# Changing a nanobody against a DUF7352 protein

The target is a DUF7352 domain-containing protein from Emilbogenvirinae.

Target sequence: MTDNHTIWKFTILVEDEVEIAIRHGKFVRWLPHGDAVLRHQQIDGLQIDEHVIELWAVVEPHPGVVERRTVHVRGTGHPLGHVGEHIATLRDGIFVWHVFDQVPPTPRRLGSSKPDPRDVNPLASR

Starting nanobody, numbered sequentially along the chain: QVQLVESGGGLVQPGRSLRLSCAASGYISSSIVLAWYRQAPGKQRELVASIVNGDTFRYADSVKGRFTISRDNGKNTVYLQMNSLKPEDTAVYYCNVRYYNYWGQGTQVTVSS

The predicted pose of the binder on its target:
Amino acid sequence: MTDNHTIWKFTILVEDEVEIAIRHGKFVRWLPHGDAVLRHQQIDGLQIDEHVIELWAVVEPHPGVVERRTVHVRGTGHPLGHVGEHIATLRDGIFVWHVFDQVPPTPRRLGSSKPDPRDVNPLASR
Amino acid sequence: QVQLVESGGGLVQPGRSLRLSCAASGYISSSIVLAWYRQAPGKQRELVASIVNGDTFRYADSVKGRFTISRDNGKNTVYLQMNSLKPEDTAVYYCNVRYYNYWGQGTQVTVSS
Repeated sequence: MTDNHTIWKFTILVEDEVEIAIRHGKFVRWLPHGDAVLRHQQIDGLQIDEHVIELWAVVEPHPGVVERRTVHVRGTGHPLGHVGEHIATLRDGIFVWHVFDQVPPTPRRLGSSKPDPRDVNPLASR
Repeated sequence: QVQLVESGGGLVQPGRSLRLSCAASGYISSSIVLAWYRQAPGKQRELVASIVNGDTFRYADSVKGRFTISRDNGKNTVYLQMNSLKPEDTAVYYCNVRYYNYWGQGTQVTVSS
């Protein structure tokens, strides 16, 4: 294990399922906290307000590596489904969001888990 | 108002690919959510894919694994790569900022034998 870990912030929408590309880094773990944030942005003088979730992860910076993680968000009382491991529960005004990490299966030692072409080239999603 | 112009639609056979482009008339911060939507005749407009910060994506279940949204930060352009097209993907495709109330004309995608 290297002392090359750091913490990166990821901003996601309040959606039932979100994919995150971790570019130039290897995912280590989510910190068990998050924030619901109201973001105020402007386009050409028009204000856009969005509710987002901020999450933080420990990562190992690694040039050229791309890893993908799937995160699920559920409201209290909504069907859960296959969501993985809990990261955090957040208050967003009168709403409460439960955020989960869909942990990928542990890679088998056989060659059955080939890289996604997008994972070996950061620009492949062009 | 920022203008978003869609292009790249066409008539293709099932199983083929298309790449849609969305050019913005002005700078749009990467922290603003950009998305592709589609509307088939007689149906409501639905989200297809969205991107924020260049690293966070949302896909409709019907397109996961087939469609990829991406953004070229230097060109202020958003793309939708559509692979393994099906007749059910036939629709007018729109690009927009999430919650923005102005829509362009879109680009028609027709998937037919």

Every structure here is computed, and every verdict on binding comes from a prediction of the interface, not from a measurement.

## 1. Ser31Asp

The nanobody's Ser31, in CDR1, hydrogen-bonds to the target's Gln41 through both backbone and side chain. What happens if it becomes aspartate?

The mutant scores below the starting design, which remains the current lead. The model cannot place it with confidence, so there are no contacts to explain the drop.

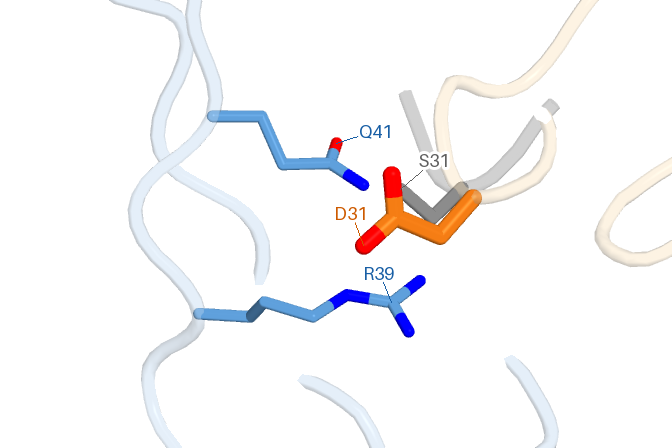
Ser31Asp near the target's Arg39 and Gln41, with the old side chain gray, the new one orange and target residues blue. Only one of the repeated predictions is pictured each time, with dashes for its possible hydrogen bonds; some don't hold up in repeat predictions, and the text doesn't count them.

## 2. Arg58Lys + Tyr99Gly

Arg58 in CDR2 lies against the target's Glu15 and forms a salt bridge with it, while Tyr99 in CDR3 rests on the target's Glu50. How does the nanobody fare with lysine and glycine in their places?

Computed binding goes up, and this mutant becomes the current lead. Lys58 pairs with the target's Asp16 and hydrogen-bonds to the backbone of Glu17. Gly99 only grazes the target's Ile48, and the nanobody's Arg98 gains a salt bridge to Glu50. Better charge pairing may be responsible, but neither change can be credited alone.

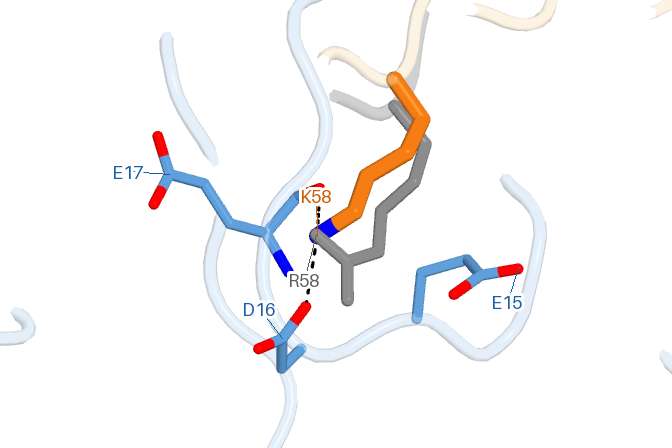
Arg58Lys beside the target's Glu15, Asp16 and Glu17.

## 3. Ser31Asp

In the current lead, Ser31 hydrogen-bonds to the target's Gln41 and, through its backbone, to Arg39. What does aspartate do in this setting?

The mutant scores about level with the current lead and is not kept. Asp31 makes the same hydrogen bonds as serine, and its charge seems to add nothing.

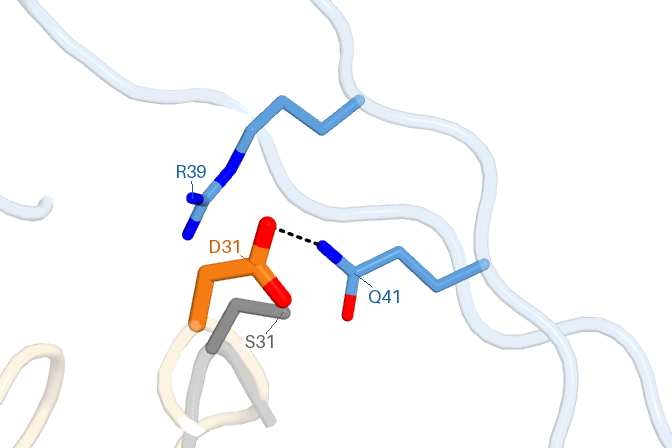
Ser31Asp with the target's Arg39 and Gln41.

## 4. Asp55Ile

Asp55 in CDR2 sits against the target's Ala21, and their backbones are hydrogen-bonded. How does a hydrophobic isoleucine do here?

This mutant is far less likely to bind, by the model, and has no reliable pose. Although the hydrogen bond uses the backbone, the side chain may help shape the loop that presents it.

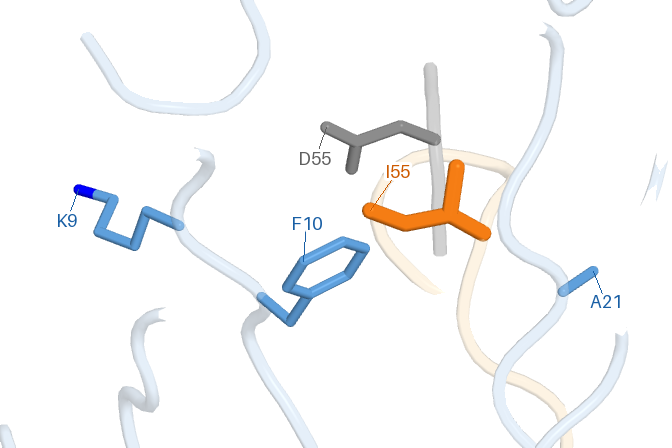
Asp55Ile near the target's Lys9, Phe10 and Ala21.

## 5. Ile32Val

Ile32 in CDR1 leans on the target's Gln41. What comes of trimming it by one carbon, to valine?

Computed binding goes down. Val32 touches the target's Ile43 instead, and the nanobody's Asn53 gains a hydrogen bond to the target's Thr11. The shorter side chain may fit less well, though the contacts do not settle the cause.

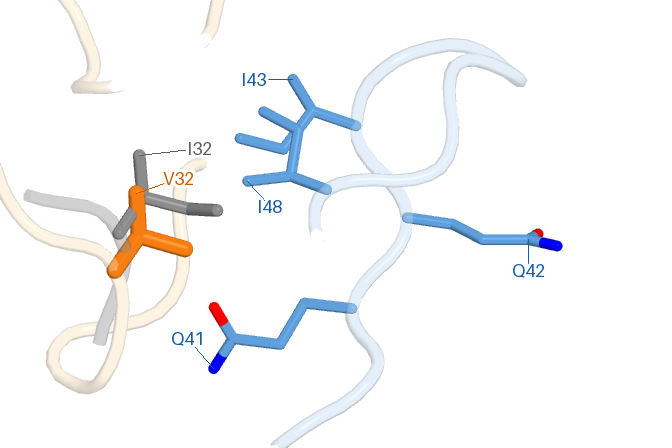
Ile32Val among the target's Gln41, Gln42, Ile43 and Ile48.

## 6. Asp55Glu

Glutamate has the same charge as Asp55, the residue paired with the backbone of the target's Ala21, but is one carbon longer. Does the length matter?

The mutant scores far below the current lead, with no dependable pose. Since isoleucine also does poorly, the position probably depends on aspartate's short, polar shape, and charge alone is not enough.

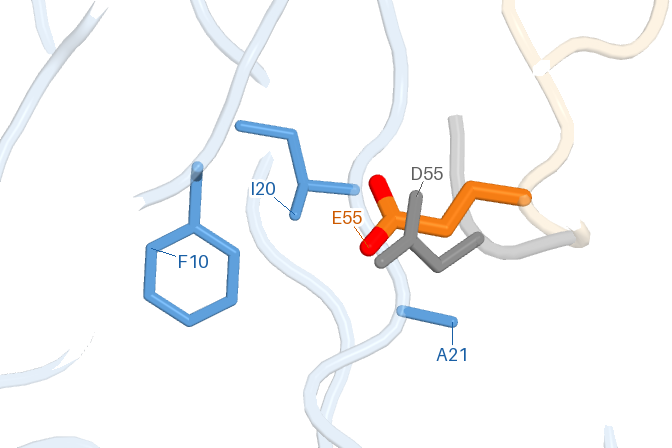
Asp55Glu laid onto the earlier design's pose, near the target's Phe10, Ile20 and Ala21.

## 7. Val33Ala

Val33 in CDR1 presses against the target's Leu13. What is the effect of shrinking it to alanine?

The mutant is more likely to bind, by the model, and takes over as the current lead. Ala33 only brushes the target's Leu13 and Glu50. Elsewhere, Thr56 now meets the target's Ile20, Lys58 meets Glu15, and Arg98 settles on Leu13 while losing its salt bridge to Glu50. The smaller residue may let its neighbors seat more closely.

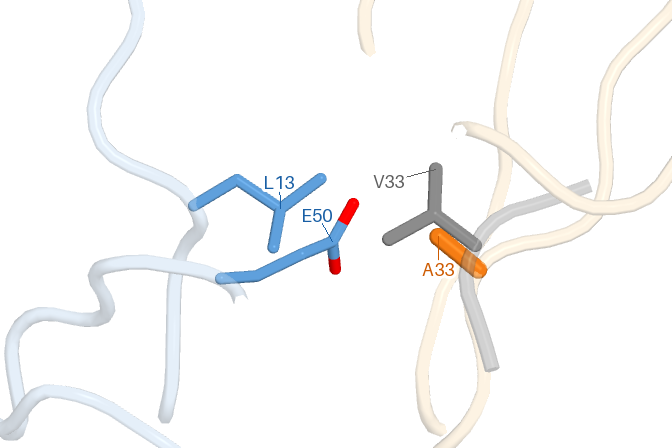
Val33Ala facing the target's Leu13 and Glu50.

## 8. Ile32Thr + Lys58Arg

Ile32 rests on the target's Gln41, and Lys58 lies along its Glu15 while pairing with Asp16. What follows from a polar threonine at 32 and a return to arginine at 58?

Computed binding falls sharply. Yet Thr32 hydrogen-bonds to Gln41, and Arg58 forms salt bridges with both Glu15 and Asp16. The nanobody's Ile28 leaves the target's Ile43, while Gln1, Thr68 and Tyr100 pick up the target's Asp44, Arg118 and Ile48, respectively. These contacts do not explain so large a loss, and the two changes cannot be separated.

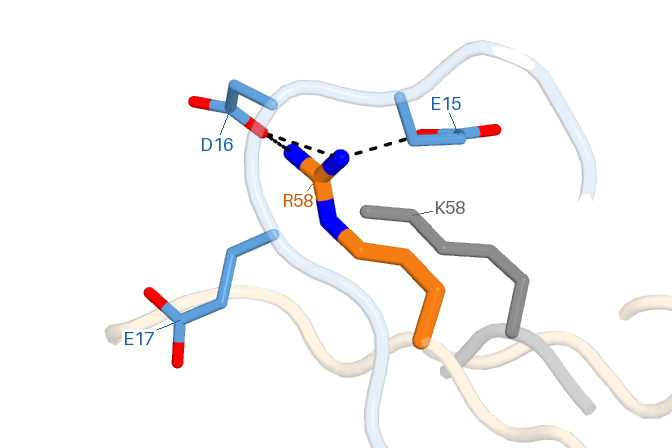
Lys58Arg beside the target's Glu15, Asp16 and Glu17.

## 9. Arg98Gly

Arg98 in CDR3 lies on the target's Leu13 and forms a salt bridge with Glu15. What happens when glycine removes the side chain?

The mutant lands far below the current lead in score, and the model finds no convincing placement. Arginine probably does two jobs here, covering a hydrophobic residue with its stem and meeting an acid with its tip. Glycine can do neither.

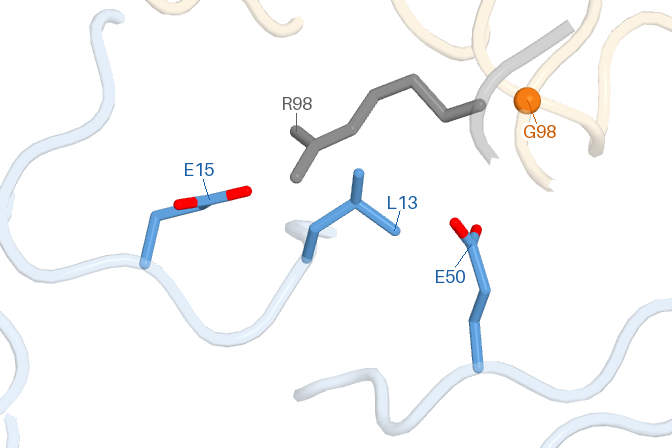
Arg98Gly laid onto the earlier design's pose, with the target's Leu13, Glu15 and Glu50.

## 10. Ser31Asp

With Ala33 in place, Ser31 still hydrogen-bonds to the target's Arg39 and Gln41. How does aspartate compare on this background?

It makes the nanobody less likely to bind, by the model. Asp31 keeps those bonds, adds a backbone bond to Gln41 and lies against Arg39, so lost contacts do not account for the result.

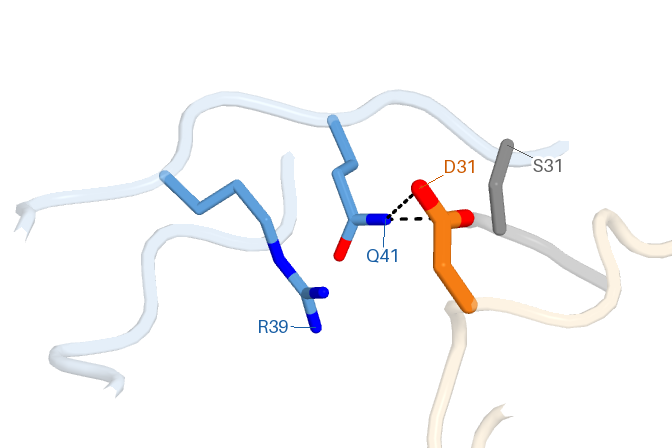
Ser31Asp next to the target's Arg39 and Gln41.

## 11. Val52Phe

The nanobody's Val52, in CDR2, makes only glancing contact with the target's Thr11. What does a large aromatic ring do there?

The mutant scores above the current lead and replaces it. Phe52 spreads over the target's Thr11, Ile12, Leu13 and Val52. Hydrogen bonds from Ser31 to the target's Arg39 and from Thr56 to the backbone of Thr11 disappear, but covering this largely hydrophobic patch seems to outweigh them.

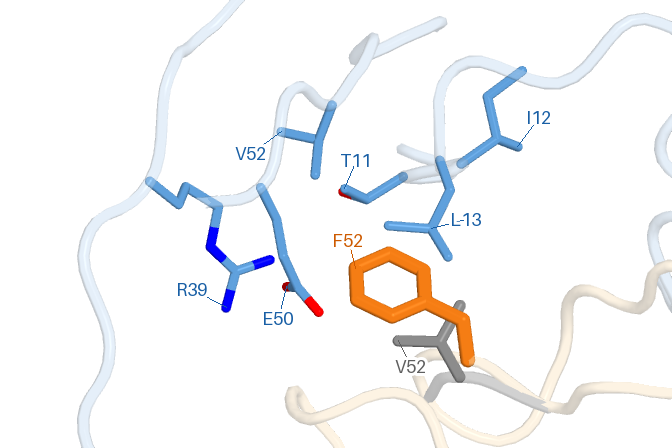
Val52Phe with the target's Thr11, Ile12, Leu13, Arg39, Glu50 and Val52.

## 12. Tyr59Gln

Tyr59 in CDR2 just skims the target's Glu19. How does glutamine serve in its place?

Computed binding drops a long way. Gln59 has no lasting contact with the target, while Ile32 regains its contact with the target's Gln41. The interface offers little explanation, so the tyrosine may matter for the nanobody's own structure.

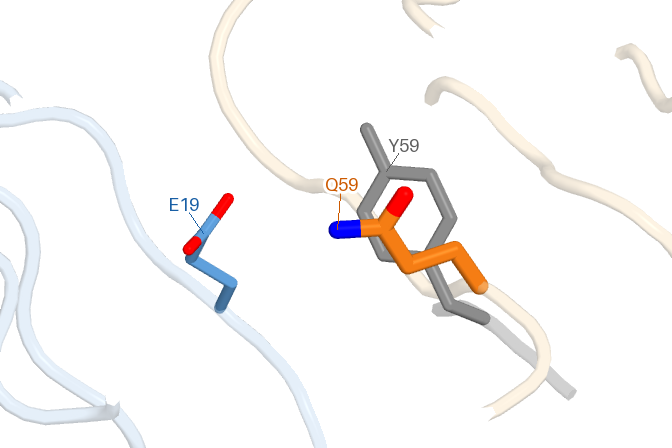
Tyr59Gln near the target's Glu19.

## 13. Lys58Glu

Lys58 touches the target's Glu15 and is salt-bridged to Asp16. What does reversing its charge do?

The result is far less likely to bind, by the model, and its pose is uncertain. Glutamate would face the target's acidic run of Glu15, Asp16 and Glu17, making repulsion the likely cause.

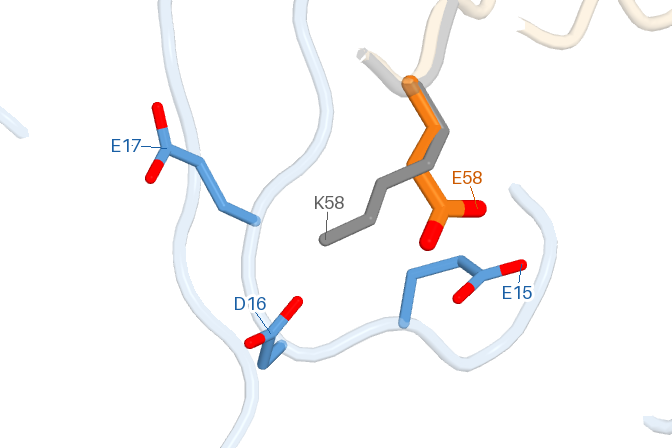
Lys58Glu laid onto the earlier design's pose, by the target's Glu15, Asp16 and Glu17.

## 14. Ser31Asp + Tyr100Leu

Ser31 is hydrogen-bonded to the target's Gln41, and Tyr100 in CDR3 sits on its Leu46. How do aspartate and leucine perform together?

Computed binding is essentially unchanged, so the current lead stays. Asp31 forms a salt bridge with the target's Arg39 and still bonds to Gln41, while Leu100 keeps the Leu46 contact. Both changes could be neutral, or their effects could cancel.

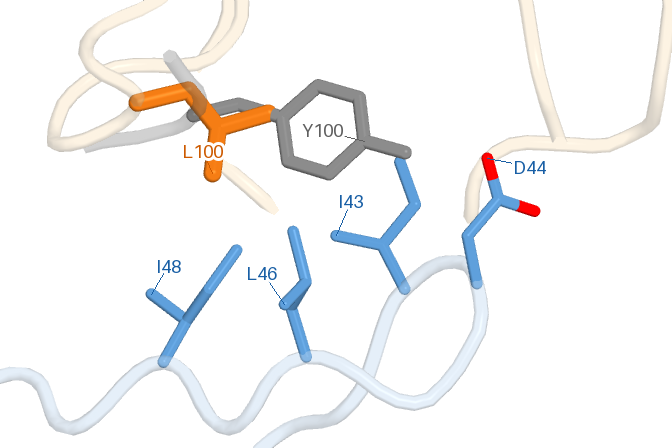
Tyr100Leu among the target's Ile43, Asp44, Leu46 and Ile48.

## 15. Phe57Arg

Phe57 in CDR2 pairs its backbone with that of the target's Glu19 and lies over Glu19 and Ala21. What happens with arginine next to that glutamate?

The mutant scores far below the current lead and cannot be placed reliably. The flat ring probably supports the backbone pairing in a way a flexible, charged chain cannot. The target's nearby Arg23 and Arg68 may also repel it.

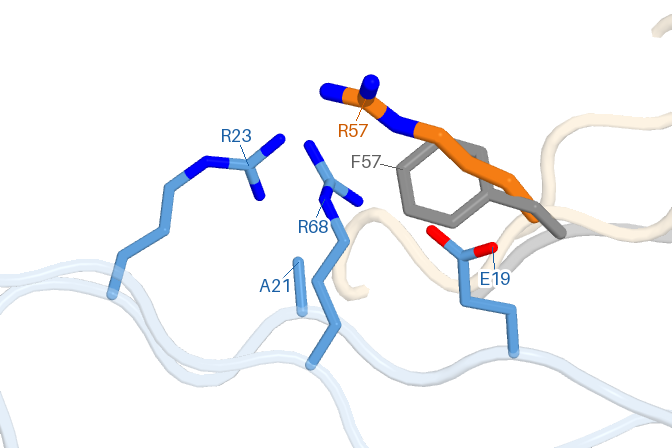
Phe57Arg laid onto the earlier design's pose, near the target's Glu19, Ala21, Arg23 and Arg68.

## 16. Gly54Pro

The backbone of Gly54 in CDR2 hydrogen-bonds to the target's Arg23. What does a rigid proline do to this loop?

Computed binding goes down. Pro54 loses that bond and scarcely reaches Arg23, although Asp55 gains a salt bridge to it and Ile32 touches the target's Gln41. The loop may need a backbone shape that glycine allows and proline restricts.

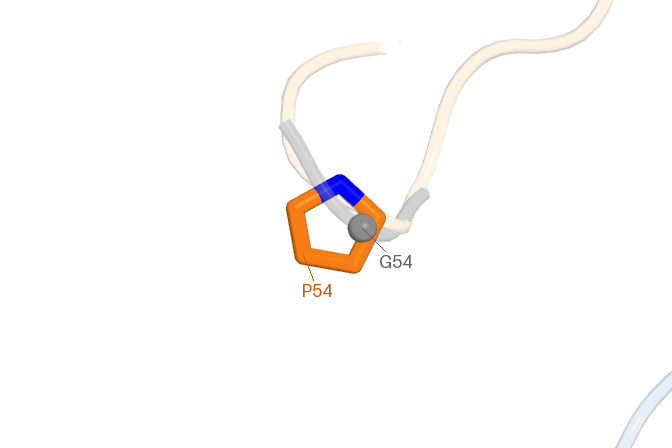
Gly54Pro, with the old binder laid onto the new pose and no target residue close enough to be drawn.

## 17. Tyr59Ser

Tyr59 has only its light contact with the target's Glu19. How does serine, small but also bearing a hydroxyl, compare?

The mutant scores below the current lead, though by less than the glutamine version. Ser59 holds no steady contact with the target, and Ile32 again meets the target's Gln41. Both replacements remove the ring, which suggests that it has an indirect, supporting role.

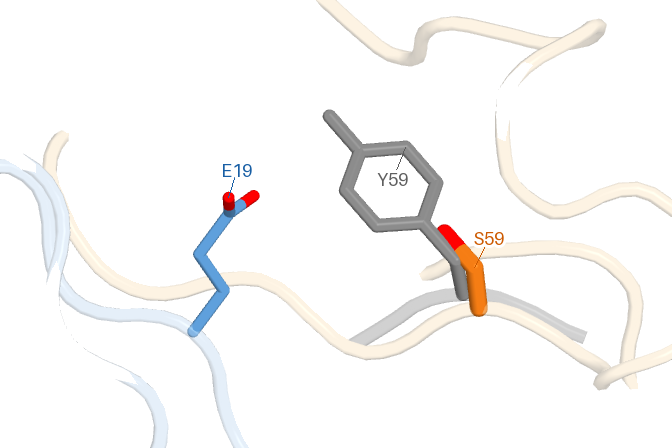
Tyr59Ser near the target's Glu19.

## 18. Tyr100Arg

Tyr100 rests on the target's Leu46, close to the loop carrying Asp44. What does arginine do here?

This mutant is more likely to bind, by the model, and becomes the current lead. Arg100 keeps the Leu46 contact and adds a salt bridge to Asp44. Tyrosine and leucine also touch Leu46, so the charge pair is the likely source of the gain.

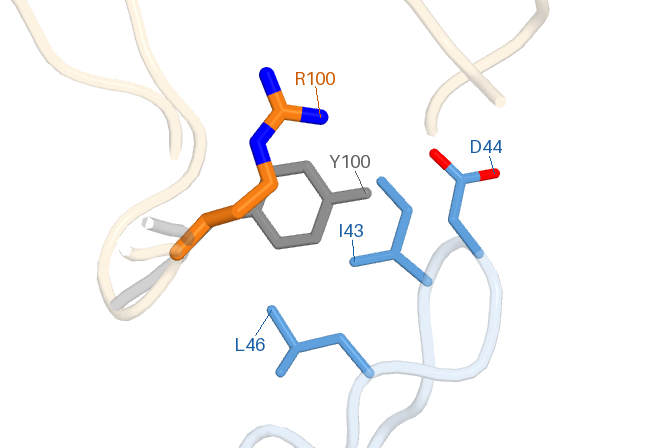
Tyr100Arg with the target's Ile43, Asp44 and Leu46.

## What the predictions favor

The best design carries Val33Ala + Val52Phe + Arg58Lys + Tyr99Gly + Tyr100Arg. It scores far above the starting nanobody, and its predicted interface is confident.

Final sequence: QVQLVESGGGLVQPGRSLRLSCAASGYISSSIALAWYRQAPGKQRELVASIFNGDTFKYADSVKGRFTISRDNGKNTVYLQMNSLKPEDTAVYYCNVRGRNYWGQGTQVTVSS

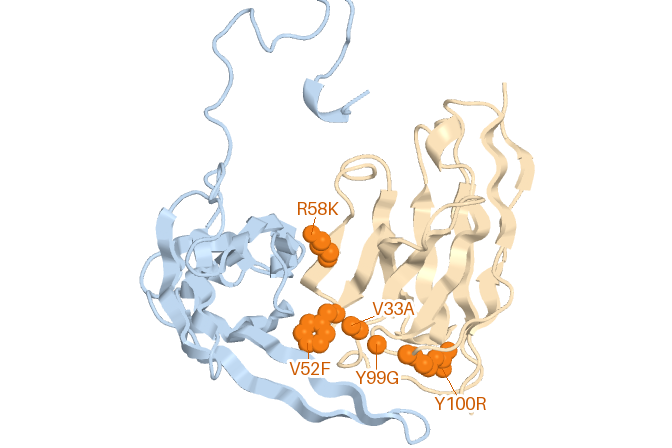
The whole final complex, with the target pale blue, the nanobody pale orange and side chains that differ from the start as orange spheres.

The predictions favor a CDR2 that pairs with the target's strand, joining the backbones of Asp55 and Phe57 to those of the target's Ala21 and Glu19. They prefer glycine at 54, aspartate at 55 and phenylalanine at 57, with a supporting tyrosine at 59. The target's patch around Ile12 and Leu13 suits a large hydrophobic side chain at nanobody position 52 and a small one at 33.

The target's acids call for well-placed positive charges: Arg98 for Glu15, Lys58 for Asp16, the framework's Lys64 for Glu17, and Arg100 for Asp44. Arg98 and Arg100 also cover the target's Leu13 and Leu46. The nanobody's Ile28 and Val97 meet the target's Ile43, and Ser31 holds its Gln41.

The model argues against an acid at nanobody position 58, stripping the side chain from 98, shortening Ile32, or disturbing the preferred residues at 54, 55, 57 and 59. Aspartate at 31 brings no predicted gain in any setting tried, even when it forms a salt bridge.